Engineer: The binder covers a mostly helical surface, rich in lysine and arginine, on the retrovirus-related Pol polyprotein from transposon TNT 1-94 of Mesangiospermae. Our sequence may be just one domain.

Target: MEKSHLEMEKFDSRKDFKLWKIKIRDVLIQKGLHKALLGKEKKLKSMEDDEWDEQDEKAVSTIHLCLADEVIFNVKEEKIAASLWTKLKRFYQTKSLNEGRHQSVGYIP

Starting minibinder: SYEEAMQILEENRRAAIGLLRLLDVIDTISDEAKADLKREAKKMLKEVKAAIKELKKGGRPTAEVIRVIESLAKFDPEDAYMILKH

Modelled complex:
Amino acid sequence: MEKSHLEMEKFDSRKDFKLWKIKIRDVLIQKGLHKALLGKEKKLKSMEDDEWDEQDEKAVSTIHLCLADEVIFNVKEEKIAASLWTKLKRFYQTKSLNEGRHQSVGYIP
Amino acid sequence: SYEEAMQILEENRRAAIGLLRLLDVIDTISDEAKADLKREAKKMLKEVKAAIKELKKGGRPTAEVIRVIESLAKFDPEDAYMILKH
């Protein structure tokens, strides 16, 4: 029995982070958890602090369920959604810019 | 690569402009949060414009261009736009 989770392939360091980022952001939007990514200082005017804290915990949990174990290990110390999201982007969003070691001089766009 | 860096920078330049326009019309967050996001978006837009100019001059990403691209991890105008739009 599925728990009605949006089932996505877990992100690992060999996959396209940009595509995964779009998908997980959409998952969070559908669950109503996406504003946690902005950080508590930018919470909705109508939201109480404890309501935001619950949203934040759920956002962190949702993100973890979509990460391979190796990736979770690299970010496990981040306990709030905004810092977790920032660290994932820091580690994986620009990785392709640093992978030019595979490219030859003759690469044609 | 140049093309990769330029694409990232141009996408985020447009996203910062879109975010500033969205912030002019929304009422779902506090005035303080809106002001903070406007300040960050304007700062990012200035940095991205400067990085594009440097990238075009040098023909390859310098350490400064890479630093600007990496700073998008902390403040990403596309993320902010999509989060606030929905």

How do they fit together?

Analyst: The structures and outcomes here are all computational predictions, and none has been measured experimentally. The binder has four helices. Its E11, D76, E78 and D79 form salt bridges within the target's basic patch of K18, K21, R25 and K89. Binder I83 and L84 lie against target L38, and binder I69 against target L97. Each design is compared with the template, the best so far.

Engineer: What does L37E+E70V do, in helices 2 and 3?

Analyst: It ranks far worse. Binder L37 rests against target K42, while E70 only grazes target T94. The variant cannot be placed reliably, so its contacts are unknown. Losing leucine's nonpolar surface may matter, but either mutation could be responsible.

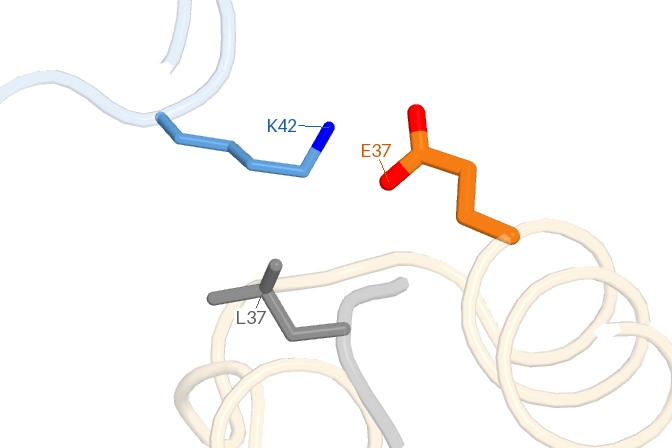
L37E overlaid on the template's pose near target K42, with the old side chain gray, the new one orange and target residues blue. The close-ups each come from a single predicted structure, whose polar contacts are dashed; the discussion ignores those that don't recur across predictions.

Engineer: And N12E+L72F+A80T, in helices 1, 3 and 4?

Analyst: Predicted binding is improved, making this the template. Threonine at 80 settles against target L38, which alanine hardly reached. F72, like the leucine, only brushes target K89 and Q93, and position 12 makes no lasting contact either way. Binder E70 also gains a hydrogen bond to target N98. A snugger fit at 80 may help, though no mutation is isolated.

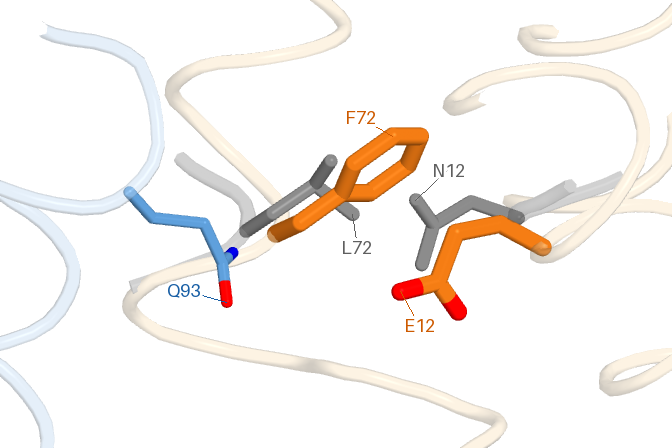
L72F and N12E, shown with target Q93.

Engineer: What about E40Q in helix 2?

Analyst: It outperforms the template in silico and is carried forward. Neither side chain holds a target contact, but binder D36, a turn away, gains a salt bridge to target K42. Removing a neighboring negative charge may favor that pairing.

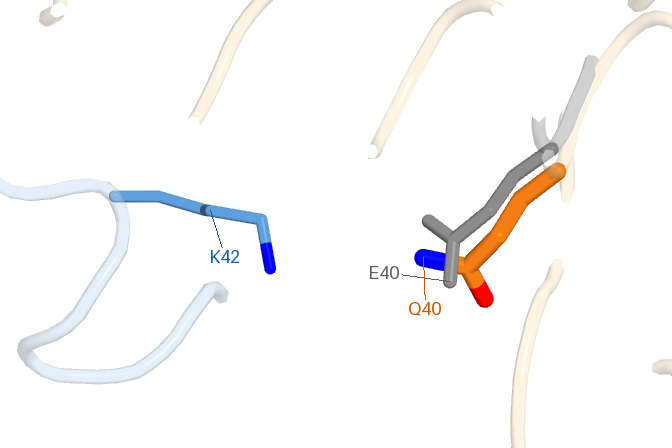
E40Q, shown with target K42.

Engineer: How does A33K+D36T fare in the same helix?

Analyst: It ranks worse. The new lysine keeps alanine's contact with target K42 and hydrogen-bonds to the backbone of target E41. Threonine, however, gives up the K42 salt bridge, and binder T28 loses its backbone hydrogen bond to target K45. Adding a base and removing an acid right beside this lysine-rich target loop may weaken the charge match.

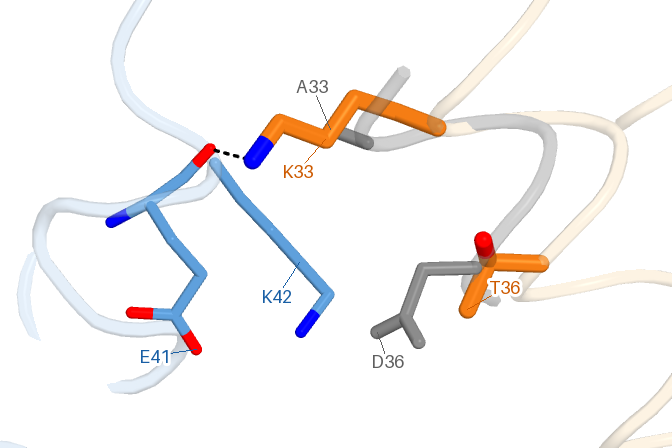
A33K and D36T beside target E41 and K42.

Engineer: What happens with A5Y+D79W, in helices 1 and 4?

Analyst: Predicted binding is sharply reduced. Tyrosine turns a glancing contact with target L97 into packing and a hydrogen bond to its backbone. Tryptophan lies against target R25, L37 and W85, but cannot reproduce aspartate's salt bridges to R25 and K89, and the hydrogen bond to W85 goes too. Losing that network is the likelier cause.

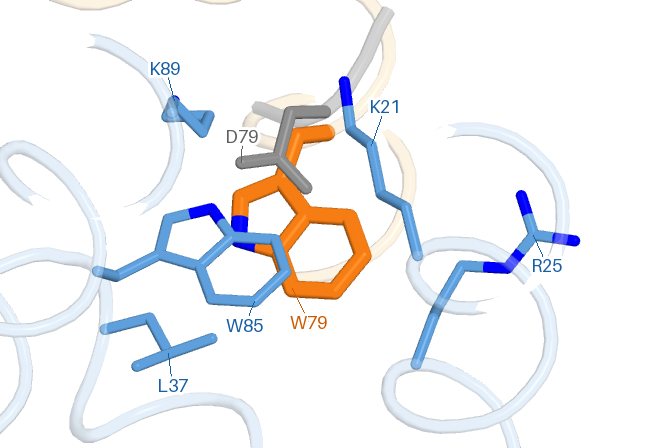
D79W among target K21, R25, L37, W85 and K89.

Engineer: And K57A in helix 2?

Analyst: It is predicted to be neutral, so the template stays. Neither residue engages the target, which probably explains the tolerance.

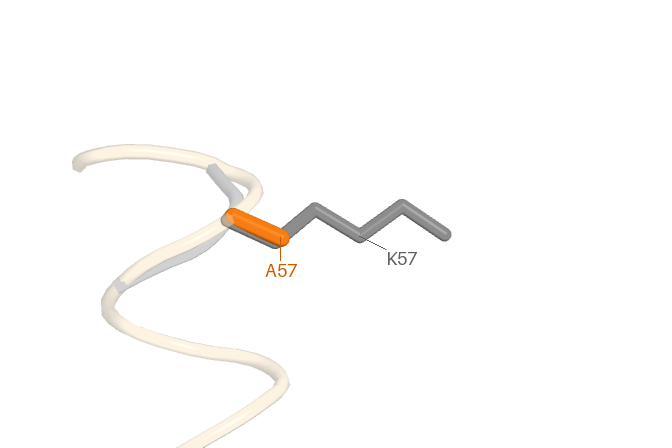
K57A, with no target residue near enough to draw.

Engineer: What of E11Y+D76W, in helix 1 and the loop before helix 4?

Analyst: The pair is predicted to be strongly deleterious. In the template, E11 pairs with target K18 and D76 with target K21. The variant has no dependable binding mode. Aromatic rings cannot form those salt bridges, a plausible cause, though their separate costs are unknown.

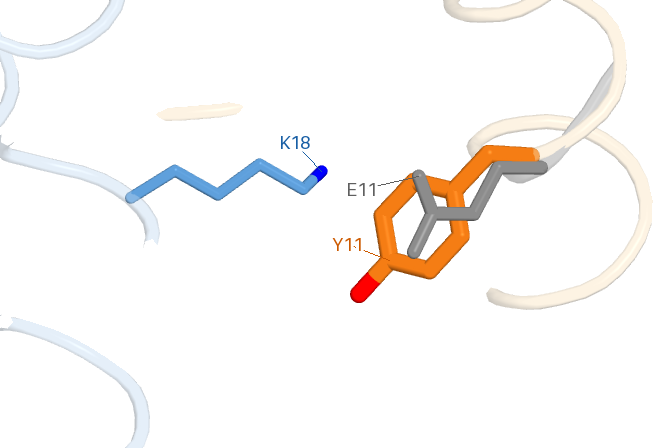
E11Y overlaid on the template's pose beside target K18.

Engineer: How about E64A in helix 3?

Analyst: Predicted binding is essentially unchanged, and the mutation is not kept. Position 64 makes no stable target contact before or after. Binder E70 loses its hydrogen bond to target N98, suggesting that bond is dispensable.

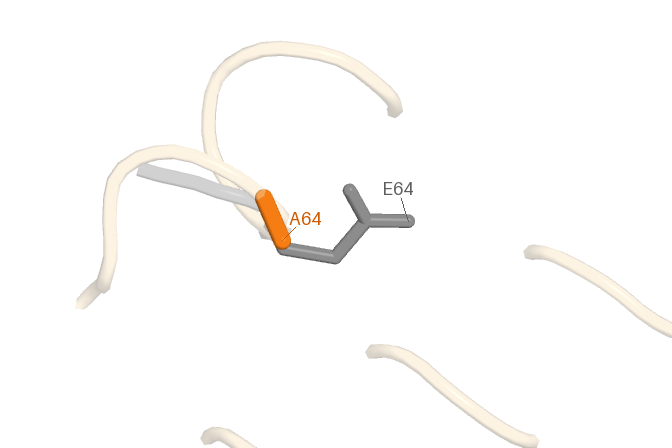
E64A, with no target residue close enough to show.

Engineer: What does M82G do in helix 4?

Analyst: It is predicted to be harmful. Methionine lies against target R25, whereas glycine only skims R25 and target I29. Binder T28's backbone bond to target K45 also disappears. Glycine removes packing surface and tends to loosen helices, and either could explain the result.

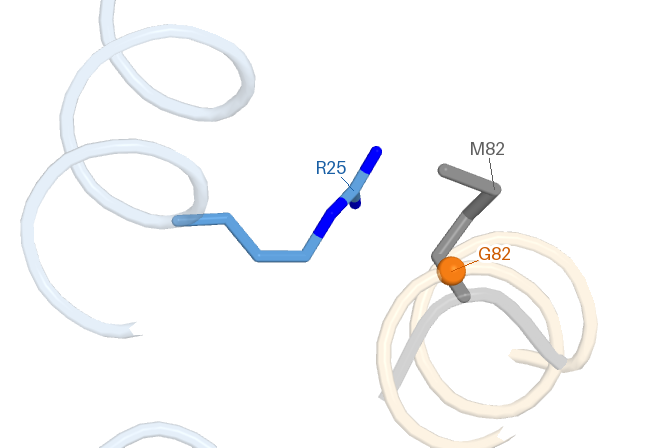
M82G beside target R25.

Engineer: And I29D+I69T+M82H, in the first loop and helices 3 and 4?

Analyst: That design ranks much worse. In the template, binder I29 brushes target K42, K43 and K45, I69 contacts target T94 and L97, and M82 contacts target R25. The variant's placement is too uncertain to interpret. Every replacement is more polar, so lost hydrophobic packing is a reasonable guess.

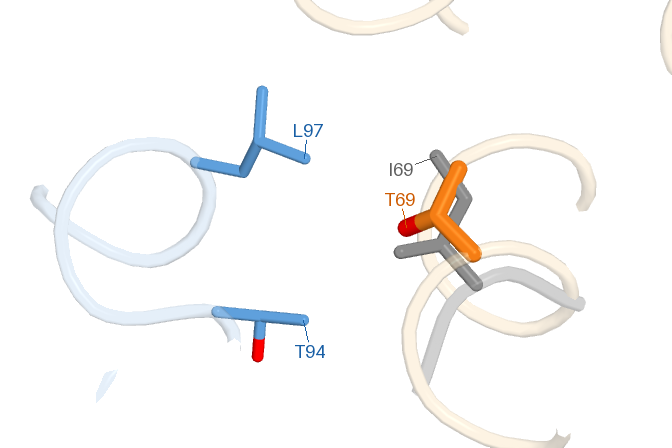
I69T overlaid on the template's pose near target T94 and L97.

Engineer: How does D36F+E70Y compare, in helices 2 and 3?

Analyst: It underperforms in silico. Phenylalanine trades the salt bridge to target K42 for contact with target K43. Tyrosine hydrogen-bonds to target N98, as glutamate does, and leans on target T94, but loses a salt bridge to target R101. Binder D27 and T28 also release target K45. The added aromatic packing apparently cannot offset these losses.

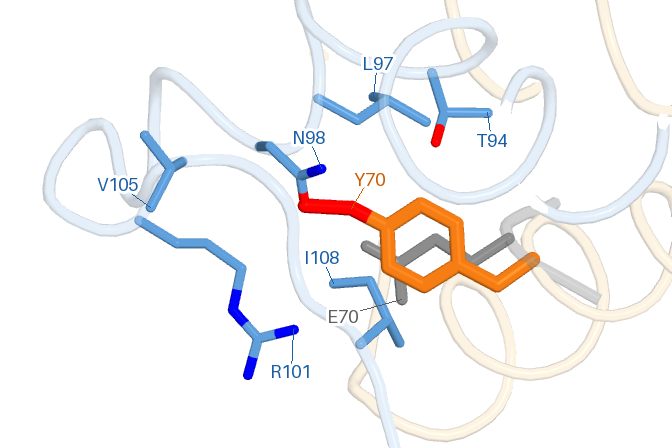
E70Y among target T94, L97, N98 and R101.

Engineer: What about T28L+H86L, in the first loop and at the C-terminus?

Analyst: Predicted binding is reduced. L28 retains the backbone bond to target K45 but loses threonine's contact with target L44. L86 still touches target I29 but lacks histidine's backbone hydrogen bond to target H34. Either loss could matter, and extra hydrophobicity brings no new contact.

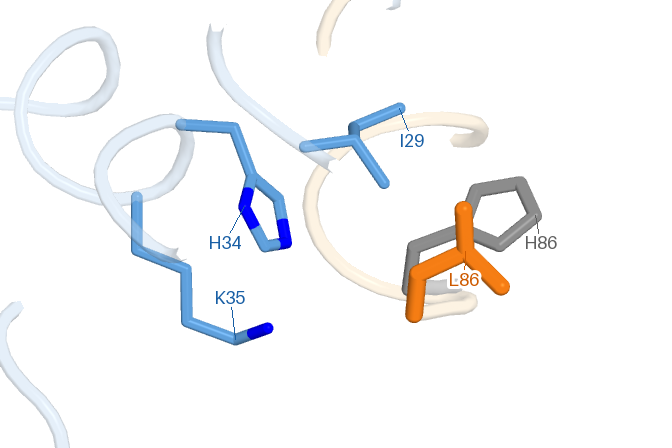
H86L near target I29, H34 and K35.

Engineer: And T28N+E70T+I83E, in the first loop and helices 3 and 4?

Analyst: This is predicted to be very harmful. Asparagine preserves the contacts at 28, while T70 loses the bonds to target N98 and R101. Isoleucine at 83 nestles among target H34, K35, L37 and L38. Glutamate keeps the leucine contacts and gains a backbone hydrogen bond to K35, but puts charge against nonpolar side chains, which is probably costly. Binder E78 also loses its salt bridge to target R25.

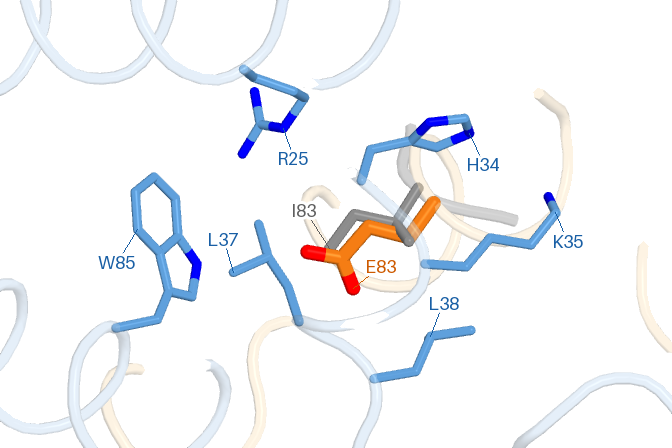
I83E among target H34, K35, L37 and L38.

Engineer: What comes of I8D+L37V+L84Y, in helices 1, 2 and 4?

Analyst: The combination ranks worse. The binder shifts, and D8 hydrogen-bonds to target K95 and S96, where isoleucine only grazed target L97. Valine loses leucine's contact with target K42, while tyrosine keeps the one with target L38. Binder E4 leaves target L97, and D27 releases target K45. The new bonds seem not to repay those losses.

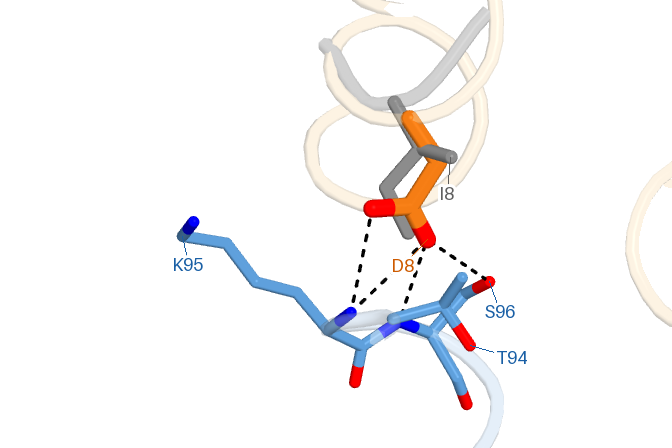
I8D near target T94, K95 and S96, with the old binder overlaid on the new pose.

Engineer: What does F72D do in helix 3?

Analyst: It underperforms by a wide margin in silico. Phenylalanine only brushes target K89 and Q93, and aspartate gains a hydrogen bond to Q93. However, binder A73 loses its backbone bond to K89, and D79 its packing against target K21. Direct contacts explain this poorly. A large nonpolar residue here, leucine or phenylalanine, may support the binder's own fold.

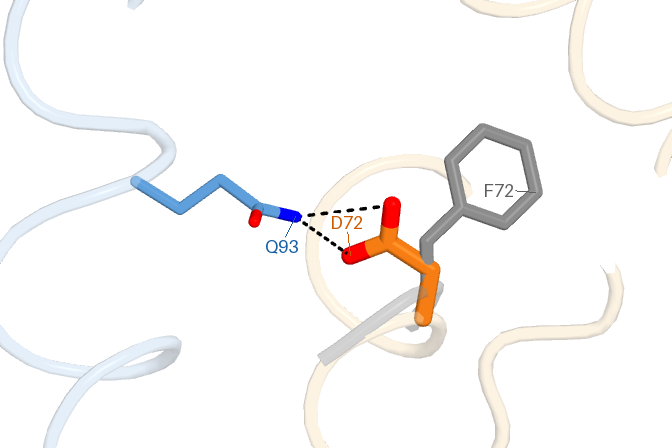
F72D beside target Q93.

Engineer: And E47L+L84M, in helices 2 and 4?

Analyst: The pair is predicted to be beneficial and becomes the template. Position 47 has no steady target contact in either form. Methionine only skims target K35 and L38, where leucine sat firmly against L38, while binder I83 gains a backbone hydrogen bond to K35. These contacts leave the improvement largely unexplained.

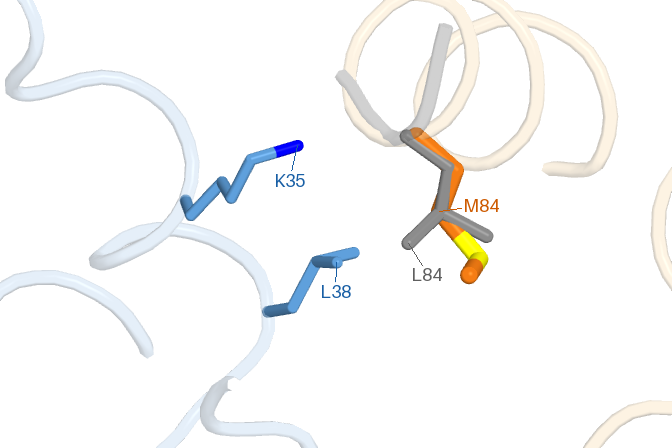
L84M near target K35 and L38.

Engineer: How about G18E+I69M, in helices 1 and 3?

Analyst: It ranks better, and both mutations are kept. Binder position 18 stays off the target, methionine preserves isoleucine's contact with target L97, and binder I83's bond to target K35 is lost. Replacing glycine may stabilize helix 1, or methionine may fit better, but this design cannot separate the two.

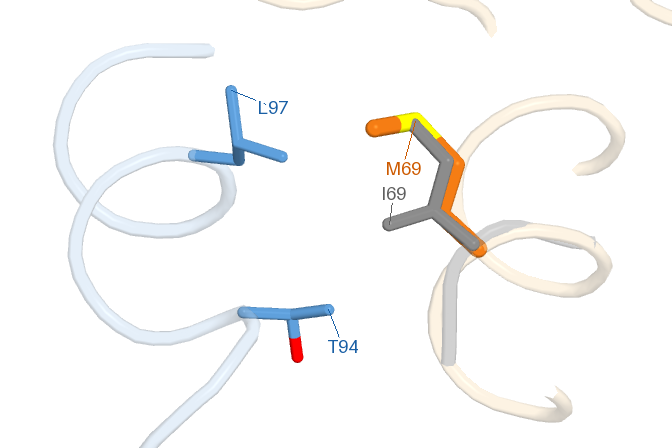
I69M beside target T94 and L97.

Engineer: What about E11S+L37F+E78K, in helices 1, 2 and 4?

Analyst: Together they are predicted to be deleterious. Phenylalanine keeps contact with target K42 and adds target L38. S11 loses the salt bridge to target K18, and K78 the one to target R25. Weakening the charge match, especially by placing lysine near arginine, probably outweighs the added packing.

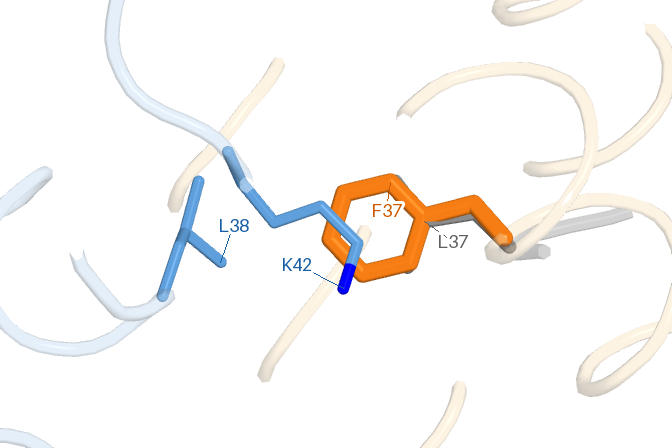
L37F beside target L38 and K42.

Engineer: Which design is best overall?

Analyst: The one carrying N12E+G18E+E40Q+E47L+I69M+L72F+A80T+L84M. It ranks far better than the start, with a confidently modeled interface.

Final sequence: SYEEAMQILEEERRAAIELLRLLDVIDTISDEAKADLKRQAKKMLKLVKAAIKELKKGGRPTAEVIRVMESFAKFDPEDTYMIMKH

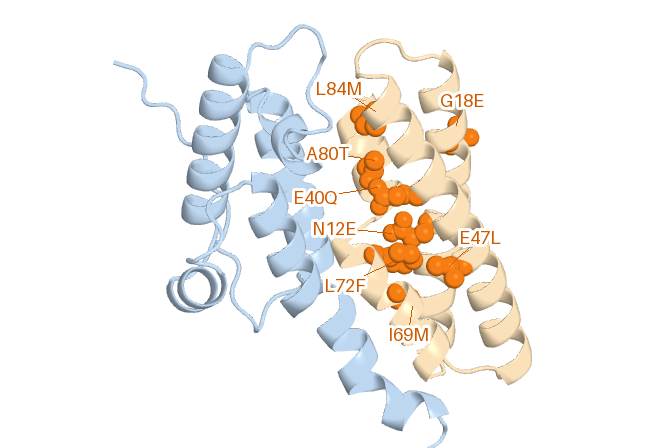
The final complex, with the target pale blue, the binder pale orange and side chains that differ from the start as orange spheres.

Engineer: So what does this target want from a binder?

Analyst: The predictions favor acidic side chains facing its basic residues: binder E11 toward target K18, D76 toward K21, E78 toward R25, D79 toward R25 and K89, and D36 toward K42.

They also favor nonpolar packing, with binder M82 against target R25, I83 and M84 against L38, M69 against L97, and L37 against K42. Binder F72 seems to need its hydrophobic bulk despite little target contact. At the edges, the best design keeps the D27 and T28 backbone against target K45, H86 near target H34, and E70 near target N98.

The predictions disfavor replacing the interface acids with aromatic, uncharged or basic residues, putting charge into nonpolar sites, and using glycine at 82. New hydrogen bonds alone do not ensure better predicted binding. Much of this comes from combined mutations, so the overall pattern is firmer than most individual assignments.